A phenylalanine on one of the target's strands offers the binder an aromatic surface in a site otherwise rich in lysine, arginine and glutamate. The target is an RNA 2',3'-cyclic phosphodiesterase from Alteribacter, and the binder is a 70-residue minibinder. Nothing here is measured; structures and outcomes alike are computed.

Target sequence: MSHYFIAIPVPEKIVPPLLEAQEHFEADVRFKTVIHPDDFHITLLFFGGWDSAKRTKLWEELKTKLSKEESPALTLREISSFGRPAEPRVLWAGMSYSKPLMTLQKKIRDLAVRHEFPVEERPFTPHITLAKGYKGEKPLRRQNLSMELPEMGWDAEEVVLYEIHPHSSPRYKAVDRIILQ

Starting binder: MIVDYSKIKNKEDLQEFMRLYGFERDEDASIQELAKIVGEADDIDADDYDVNDPEELDDFIEFIAIDNFI

Predicted complex (target, then binder):
Amino acid sequence: MSHYFIAIPVPEKIVPPLLEAQEHFEADVRFKTVIHPDDFHITLLFFGGWDSAKRTKLWEELKTKLSKEESPALTLREISSFGRPAEPRVLWAGMSYSKPLMTLQKKIRDLAVRHEFPVEERPFTPHITLAKGYKGEKPLRRQNLSMELPEMGWDAEEVVLYEIHPHSSPRYKAVDRIILQ
Amino acid sequence: MIVDYSKIKNKEDLQEFMRLYGFERDEDASIQELAKIVGEADDIDADDYDVNDPEELDDFIEFIAIDNFI
């Protein structure tokens, strides 16, 4: 049973500062899971193994509804975390506020609700996951709880449907895409 | 449909979560075996948790949910 999600890919020019952040936090030693640089993304909707016929119907409708959707301009801002900051569950790179990105995600979410997909109640928090599952013997020191990123940006030109290959590295295979305007 | 994943505290709740997201599940599988299936999709080892403890089960599922759903 294959699992799927919809995401914005991270372009190659944005990868180096994310790798520097992974090194700064010593992610390979301090975290159980380190995200492969070819797998960096911003998740817009996670399907898991949701019914293939329903997923296909929703995706085909998204291709129609998003065909004229504005390409969001995205800019890296800072490293932050979910969970306890000194022992993060998820270490991630954040972005400056982008109204077009929030609009894009809301359109996807609202359509998913109309297709009876179970969507999360909490607000969308755009992020690029870097590492997961803190396993350090000691909590992160205060000076290592965050990091500023260079003000590098890109236009999100596409939304990609990914298939998850849990035993591969990198893990995600693009199987279709929507080109934004 | 709108869901709140912070309320998964027992095997029955986990099975409903797995049903909604299309995870394969064996009706006779232990809660630990079910949790391993969910964790593999997100490269998280369920064996790091005591999923028979409702608080640790909730913590495990929230870990998966928070990265993928918000």

In the starting model, the binder's N-terminal strand pairs with the target's backbone from Phe117 to Glu121. Binder Asn68 and Phe69 rest on the phenylalanine, target Phe46, while acidic side chains meet target Lys32, Arg89, Arg122 and Lys132. Each trial makes substitutions in the best binder so far, called the baseline, and is compared with it.

Trial 1 makes Asp43→His in a loop, where the aspartate lies against target Arg171 and its backbone hydrogen-bonds to target Thr33. The mutant is predicted to bind much as the baseline does, and is not kept. Histidine retains both contacts, leans on Thr33 and hydrogen-bonds to Arg171, apparently an even trade for an acid near a positive charge.

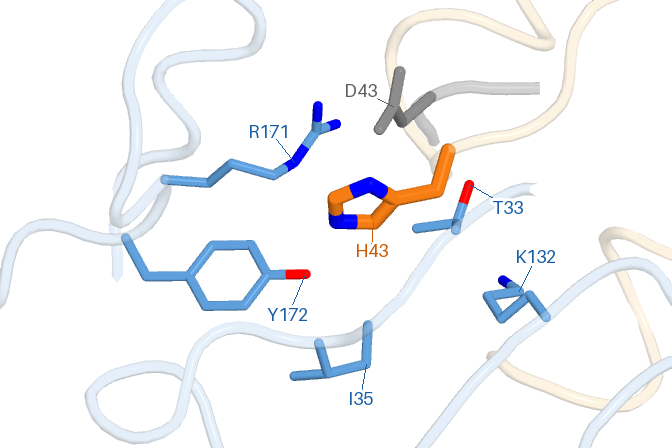
Asp43→His near target Thr33 and Arg171, with the old side chain gray, the new one orange and target residues blue. Throughout, dashed lines are the polar contacts of just the one model drawn; a bond that most other predictions lack is treated as absent in the text.

Trial 2 tests Asn68→His in the third helix, where the asparagine touches target Phe46. The predicted effect on binding has no clear direction, so Asn68 stays. Histidine touches the same ring and seems to offer nothing extra, while binder residues 42 and 43 lose backbone hydrogen bonds to the target.

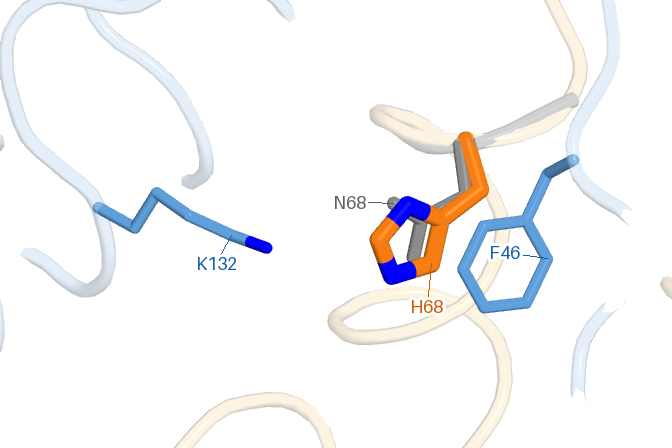
Asn68→His with target Phe46 and Lys132.

Trial 3 combines Phe23→Ser and Asp48→Asn, both in loops. The phenylalanine rests on target His3, and the aspartate forms a salt bridge with target Lys32. Built into the baseline, the pair loosens predicted binding and is dropped. The mutant cannot be placed reliably on the target, so its contacts are unknown. Loss of the ring, the charge or both could be responsible.

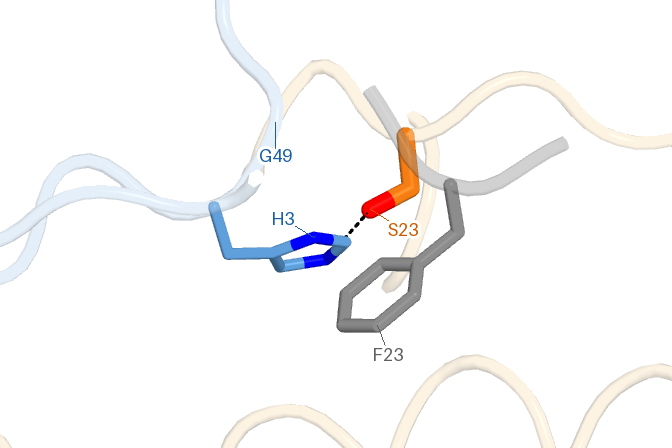
Phe23→Ser with target His3 and Gly49.

Trial 4 pairs Ile66→Glu in the third helix with Ile70→Asn at the C terminus. Both isoleucines touch target Phe82, and Ile70 also meets target Glu120, Arg122 and the backbone of Thr125. Given both substitutions, binding is expected to improve, and this design becomes the baseline. Glu66 stays against Phe82 and adds a salt bridge to target Arg89. Asn70 keeps Phe82 and Arg122, and its backbone now bonds to target His127. The new charge pair is a plausible cause, but neither substitution is tested alone.

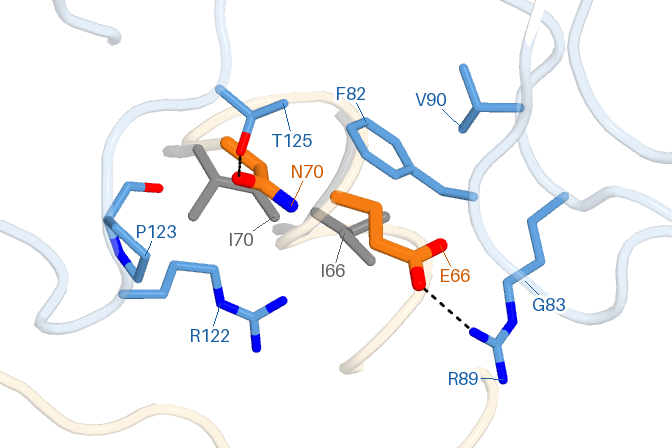
Ile66→Glu and Ile70→Asn with target Phe82, Arg89, Arg122 and Thr125.

Trial 5 makes Tyr5→Leu and Glu66→Asn. The tyrosine, just past the binder's strand, contacts target Glu120, and the glutamate meets target Phe82 and Arg89. Computed against the baseline, the outcome is flat, and neither is adopted. Leu5 keeps the tyrosine's contacts, while Asn66 holds Phe82 but gives up the salt bridge. Opposing effects could be cancelling.

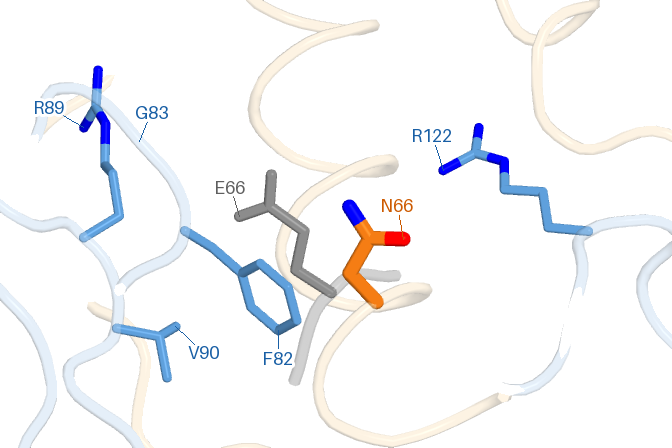
Glu66→Asn with target Phe82 and Arg89.

Trial 6 places Met1→Gln at the start of the binder's strand, which lies on target Pro118 and pairs with target Val119. Predicted binding matches the baseline, and methionine stays. Glutamine makes the same contacts, probably because backbone pairing asks little of this side chain.

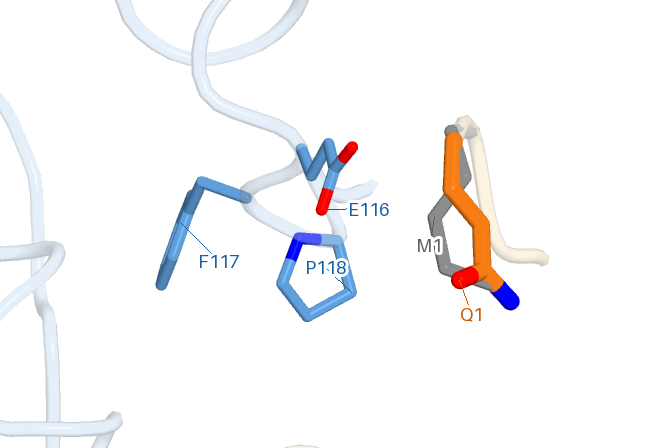
Binder Met1→Gln with target Glu116, Phe117 and Pro118.

Trial 7 tests Ala41→Val in the second helix, where alanine touches target His3 and its backbone bonds to target Arg171. Predicted binding moves upward, and Val41 joins the baseline. Valine preserves those contacts and also reaches target Phe46, suggesting that its extra methyl groups fill space that alanine leaves empty.

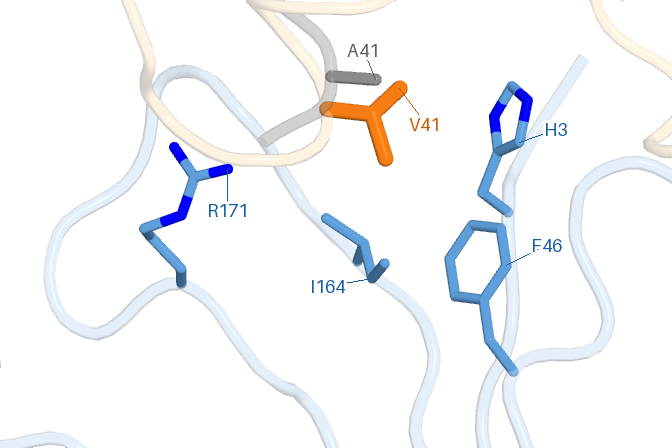
Ala41→Val with target His3, Phe46, Ile164 and Arg171.

Trial 8 makes Asp42→Phe in the same helix. The aspartate holds target Lys132 through a salt bridge and a backbone hydrogen bond. Introduced into the baseline, the substitution greatly tightens predicted binding and is carried forward. The backbone bond survives, the salt bridge goes, and the new ring settles against target Phe46. Covering that aromatic surface is likely worth more than a charge pair that must compete with water.

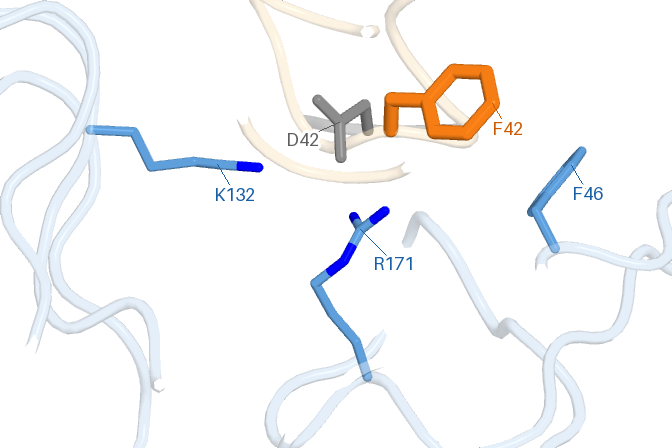
Asp42→Phe with target Phe46, Lys132 and Arg171.

Trial 9 tries Val41→Leu, replacing the valine that touches target His3 and Phe46. The model expects essentially unaltered binding, so valine remains. Leucine keeps both partners and extends to target Ile164. It seems that once this position reaches Phe46, more bulk is tolerated but adds little.

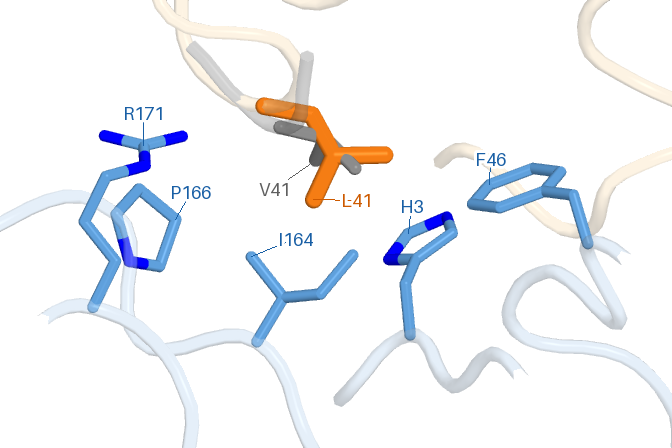
Val41→Leu with target His3, Phe46 and Ile164.

Trial 10 makes Ile44→Glu at a loop residue that only grazes target Lys132. The computed result is level with the baseline, which stands. Glu44 forms a salt bridge with target Arg89, but binder Asp59 loses its own, so the acids may simply be trading places around one arginine.

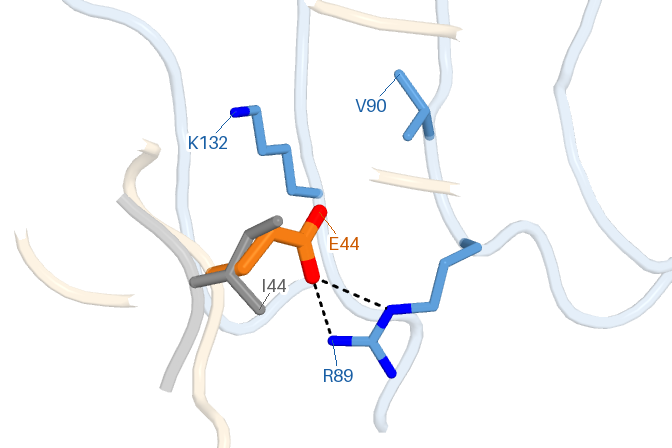
Ile44→Glu with target Arg89, Val90 and Lys132.

Trial 11 tests Asp67→Ser in the third helix. The aspartate touches target Val90, hydrogen-bonds to target His127 and Thr129, and pairs with target Lys132. The mutant is expected to bind about as well as the baseline, and Asp67 is retained. Serine makes only a hydrogen bond to Lys132. The contacts do not explain why so much can be shed at no apparent cost.

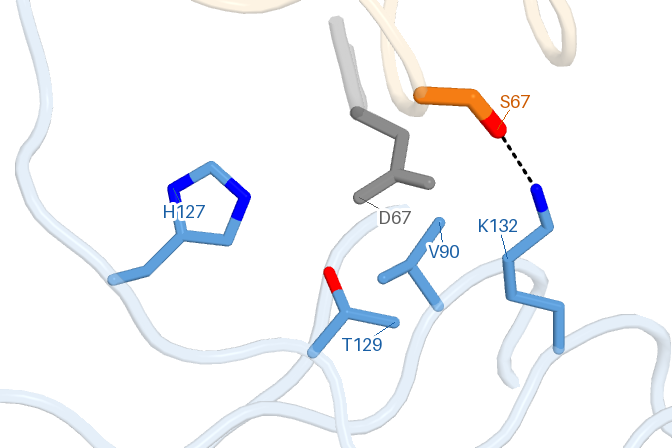
Asp67→Ser with target Val90, His127, Thr129 and Lys132.

Trial 12 puts Gly22→Val in the loop after the first helix, where the glycine backbone bonds to target His3. Predicted binding moves sharply downward, and glycine stays. Valine keeps the bond and presses on His3, while binder Phe23 leaves His3 for target Met1 and Gly49. A branched side chain may crowd this corner or resist a backbone shape that glycine adopts easily.

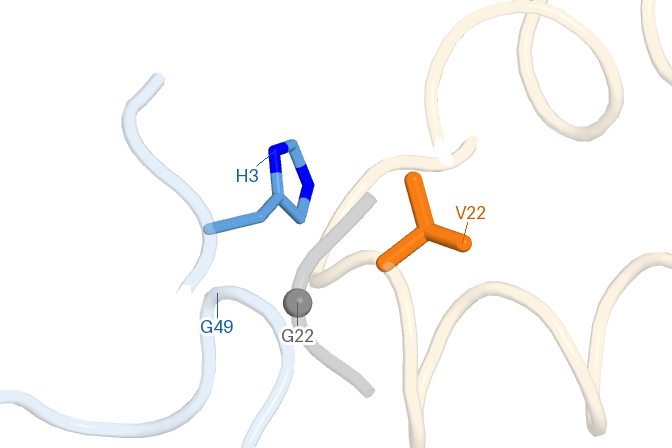
Gly22→Val with target His3 and Gly49, the old binder overlaid on the new pose.

Trial 13 combines Gly22→Gln and Phe23→Ser. The glycine bonds to target His3, and the phenylalanine rests on target His3 and Phe46. Together the substitutions greatly loosen modelled binding, and both are discarded. The new residues only brush the target, and binder Val41 loses touch with Phe46. Their shares of the loss cannot be separated, though trials 3 and 12 also suggest a loop that is sensitive to change.

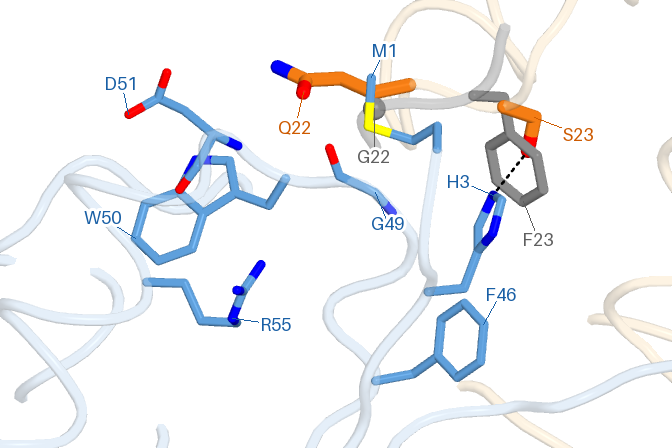
Gly22→Gln and Phe23→Ser with target Met1, His3, Phe46 and Gly49.

Trial 14 makes Val3→Ile in the binder's strand, which here touches target Pro118 and pairs with target Val119. Binding is expected to be unchanged, and Val3 stays. Isoleucine repeats those contacts, so its added carbon appears to find nothing new.

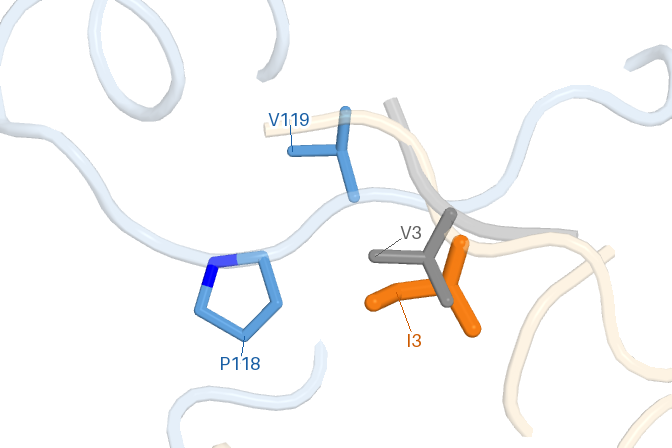
Val3→Ile with target Pro118 and Val119.

Trial 15 tests Tyr5→Leu alone, replacing the ring that lies against target Glu120. Computed against the baseline, the outcome is positive for binding, and Leu5 is adopted. Leucine keeps the contact and gains a backbone hydrogen bond to Glu120, while binder Val3 now touches Glu120 and pairs with target Glu121. The smaller residue may let the strand sit more snugly. In trial 5, the accompanying Glu66→Asn or the different baseline may have hidden this benefit.

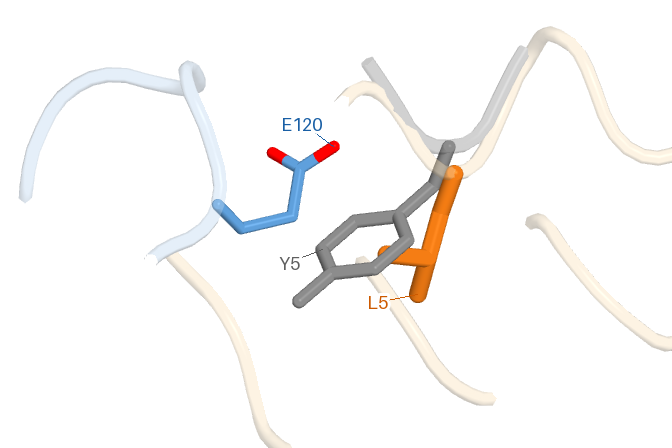
Tyr5→Leu with target Glu120.

Trial 16 makes Phe63→Val in the third helix, where the ring spans target Arg89, Val90, Lys132 and Gly133. The mutant is predicted to bind about as avidly as the baseline, which is kept. Valine reaches only Arg89 and Lys132, implying that the ring's wider coverage contributes little.

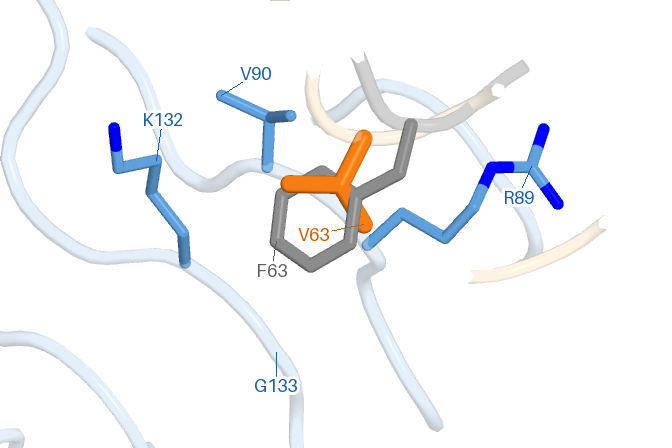
Phe63→Val with target Arg89, Val90, Lys132 and Gly133.

Trial 17 joins Tyr21→Phe in the first helix with Asp53→Lys in a loop. The tyrosine lies against target Phe46 and Pro118 and bonds to the backbones of target Gly49 and Pro118; the aspartate has no lasting target contact. Predicted binding shifts neither up nor down, and the pair is set aside. Phe21 loses only the hydrogen bond to Pro118, and Lys53 also finds no steady partner. The tyrosine hydroxyl therefore looks dispensable.

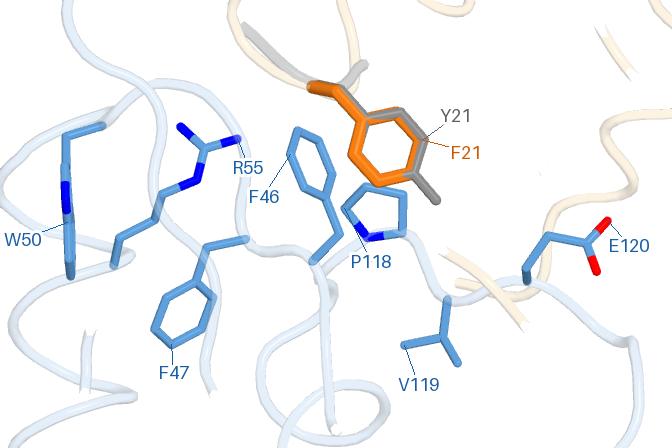
Tyr21→Phe with target Phe46, Trp50 and Pro118.

Trial 18 tries Phe63→His, again replacing the ring that covers target Arg89, Val90, Lys132 and Gly133. Placed in the baseline, the substitution preserves predicted binding, and Phe63 stays. Histidine contacts only Arg89, touching it and bonding to its backbone. As with valine, the result suggests a permissive position.

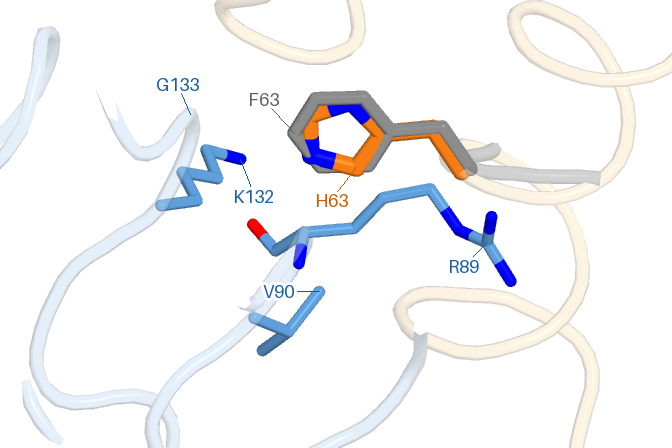
Phe63→His with target Arg89, Val90, Lys132 and Gly133.

The best design overall comes from trial 15 and carries Tyr5→Leu, Ala41→Val, Asp42→Phe, Ile66→Glu and Ile70→Asn. It is predicted to bind far better than the starting binder, and its interface is modelled with confidence.

Final binder: MIVDLSKIKNKEDLQEFMRLYGFERDEDASIQELAKIVGEVFDIDADDYDVNDPEELDDFIEFIAEDNFN

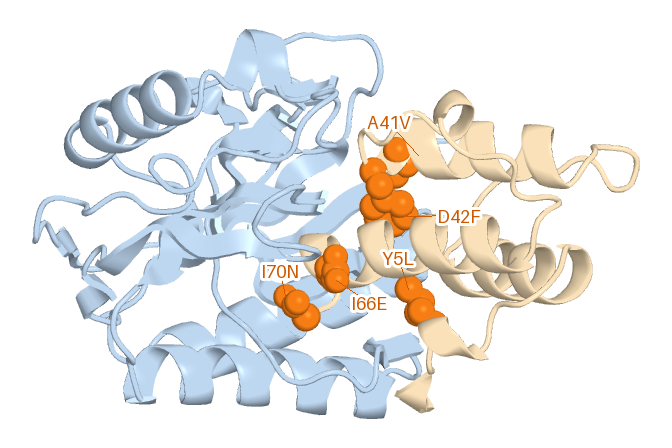
The final complex, with the target pale blue, the binder pale orange and side chains that differ from the start as orange spheres.

The predictions favor, above all, nonpolar cover for target Phe46 and nearby His3. On the binder, that means phenylalanine at position 42, even at the price of a salt bridge, and valine or leucine at 41, alongside tyrosine or phenylalanine at 21 and an intact Gly22 and Phe23. Along target Phe117 to Glu121, the favored designs keep a backbone-paired strand, which accepts glutamine at binder position 1 or isoleucine at 3 and does better with leucine than tyrosine at 5. Near target Phe82 and Arg89, binder Glu66 and Asn70 are favored as a pair.

The main thing to avoid is disturbing the binder's loop at 22 and 23, since every variant that enlarges the glycine or removes the ring is predicted to bind less well. The substitutions tried at binder positions 43, 44, 63, 67 and 68 make little computed difference, so an extra hydrogen bond or salt bridge is not by itself a reason to expect tighter binding.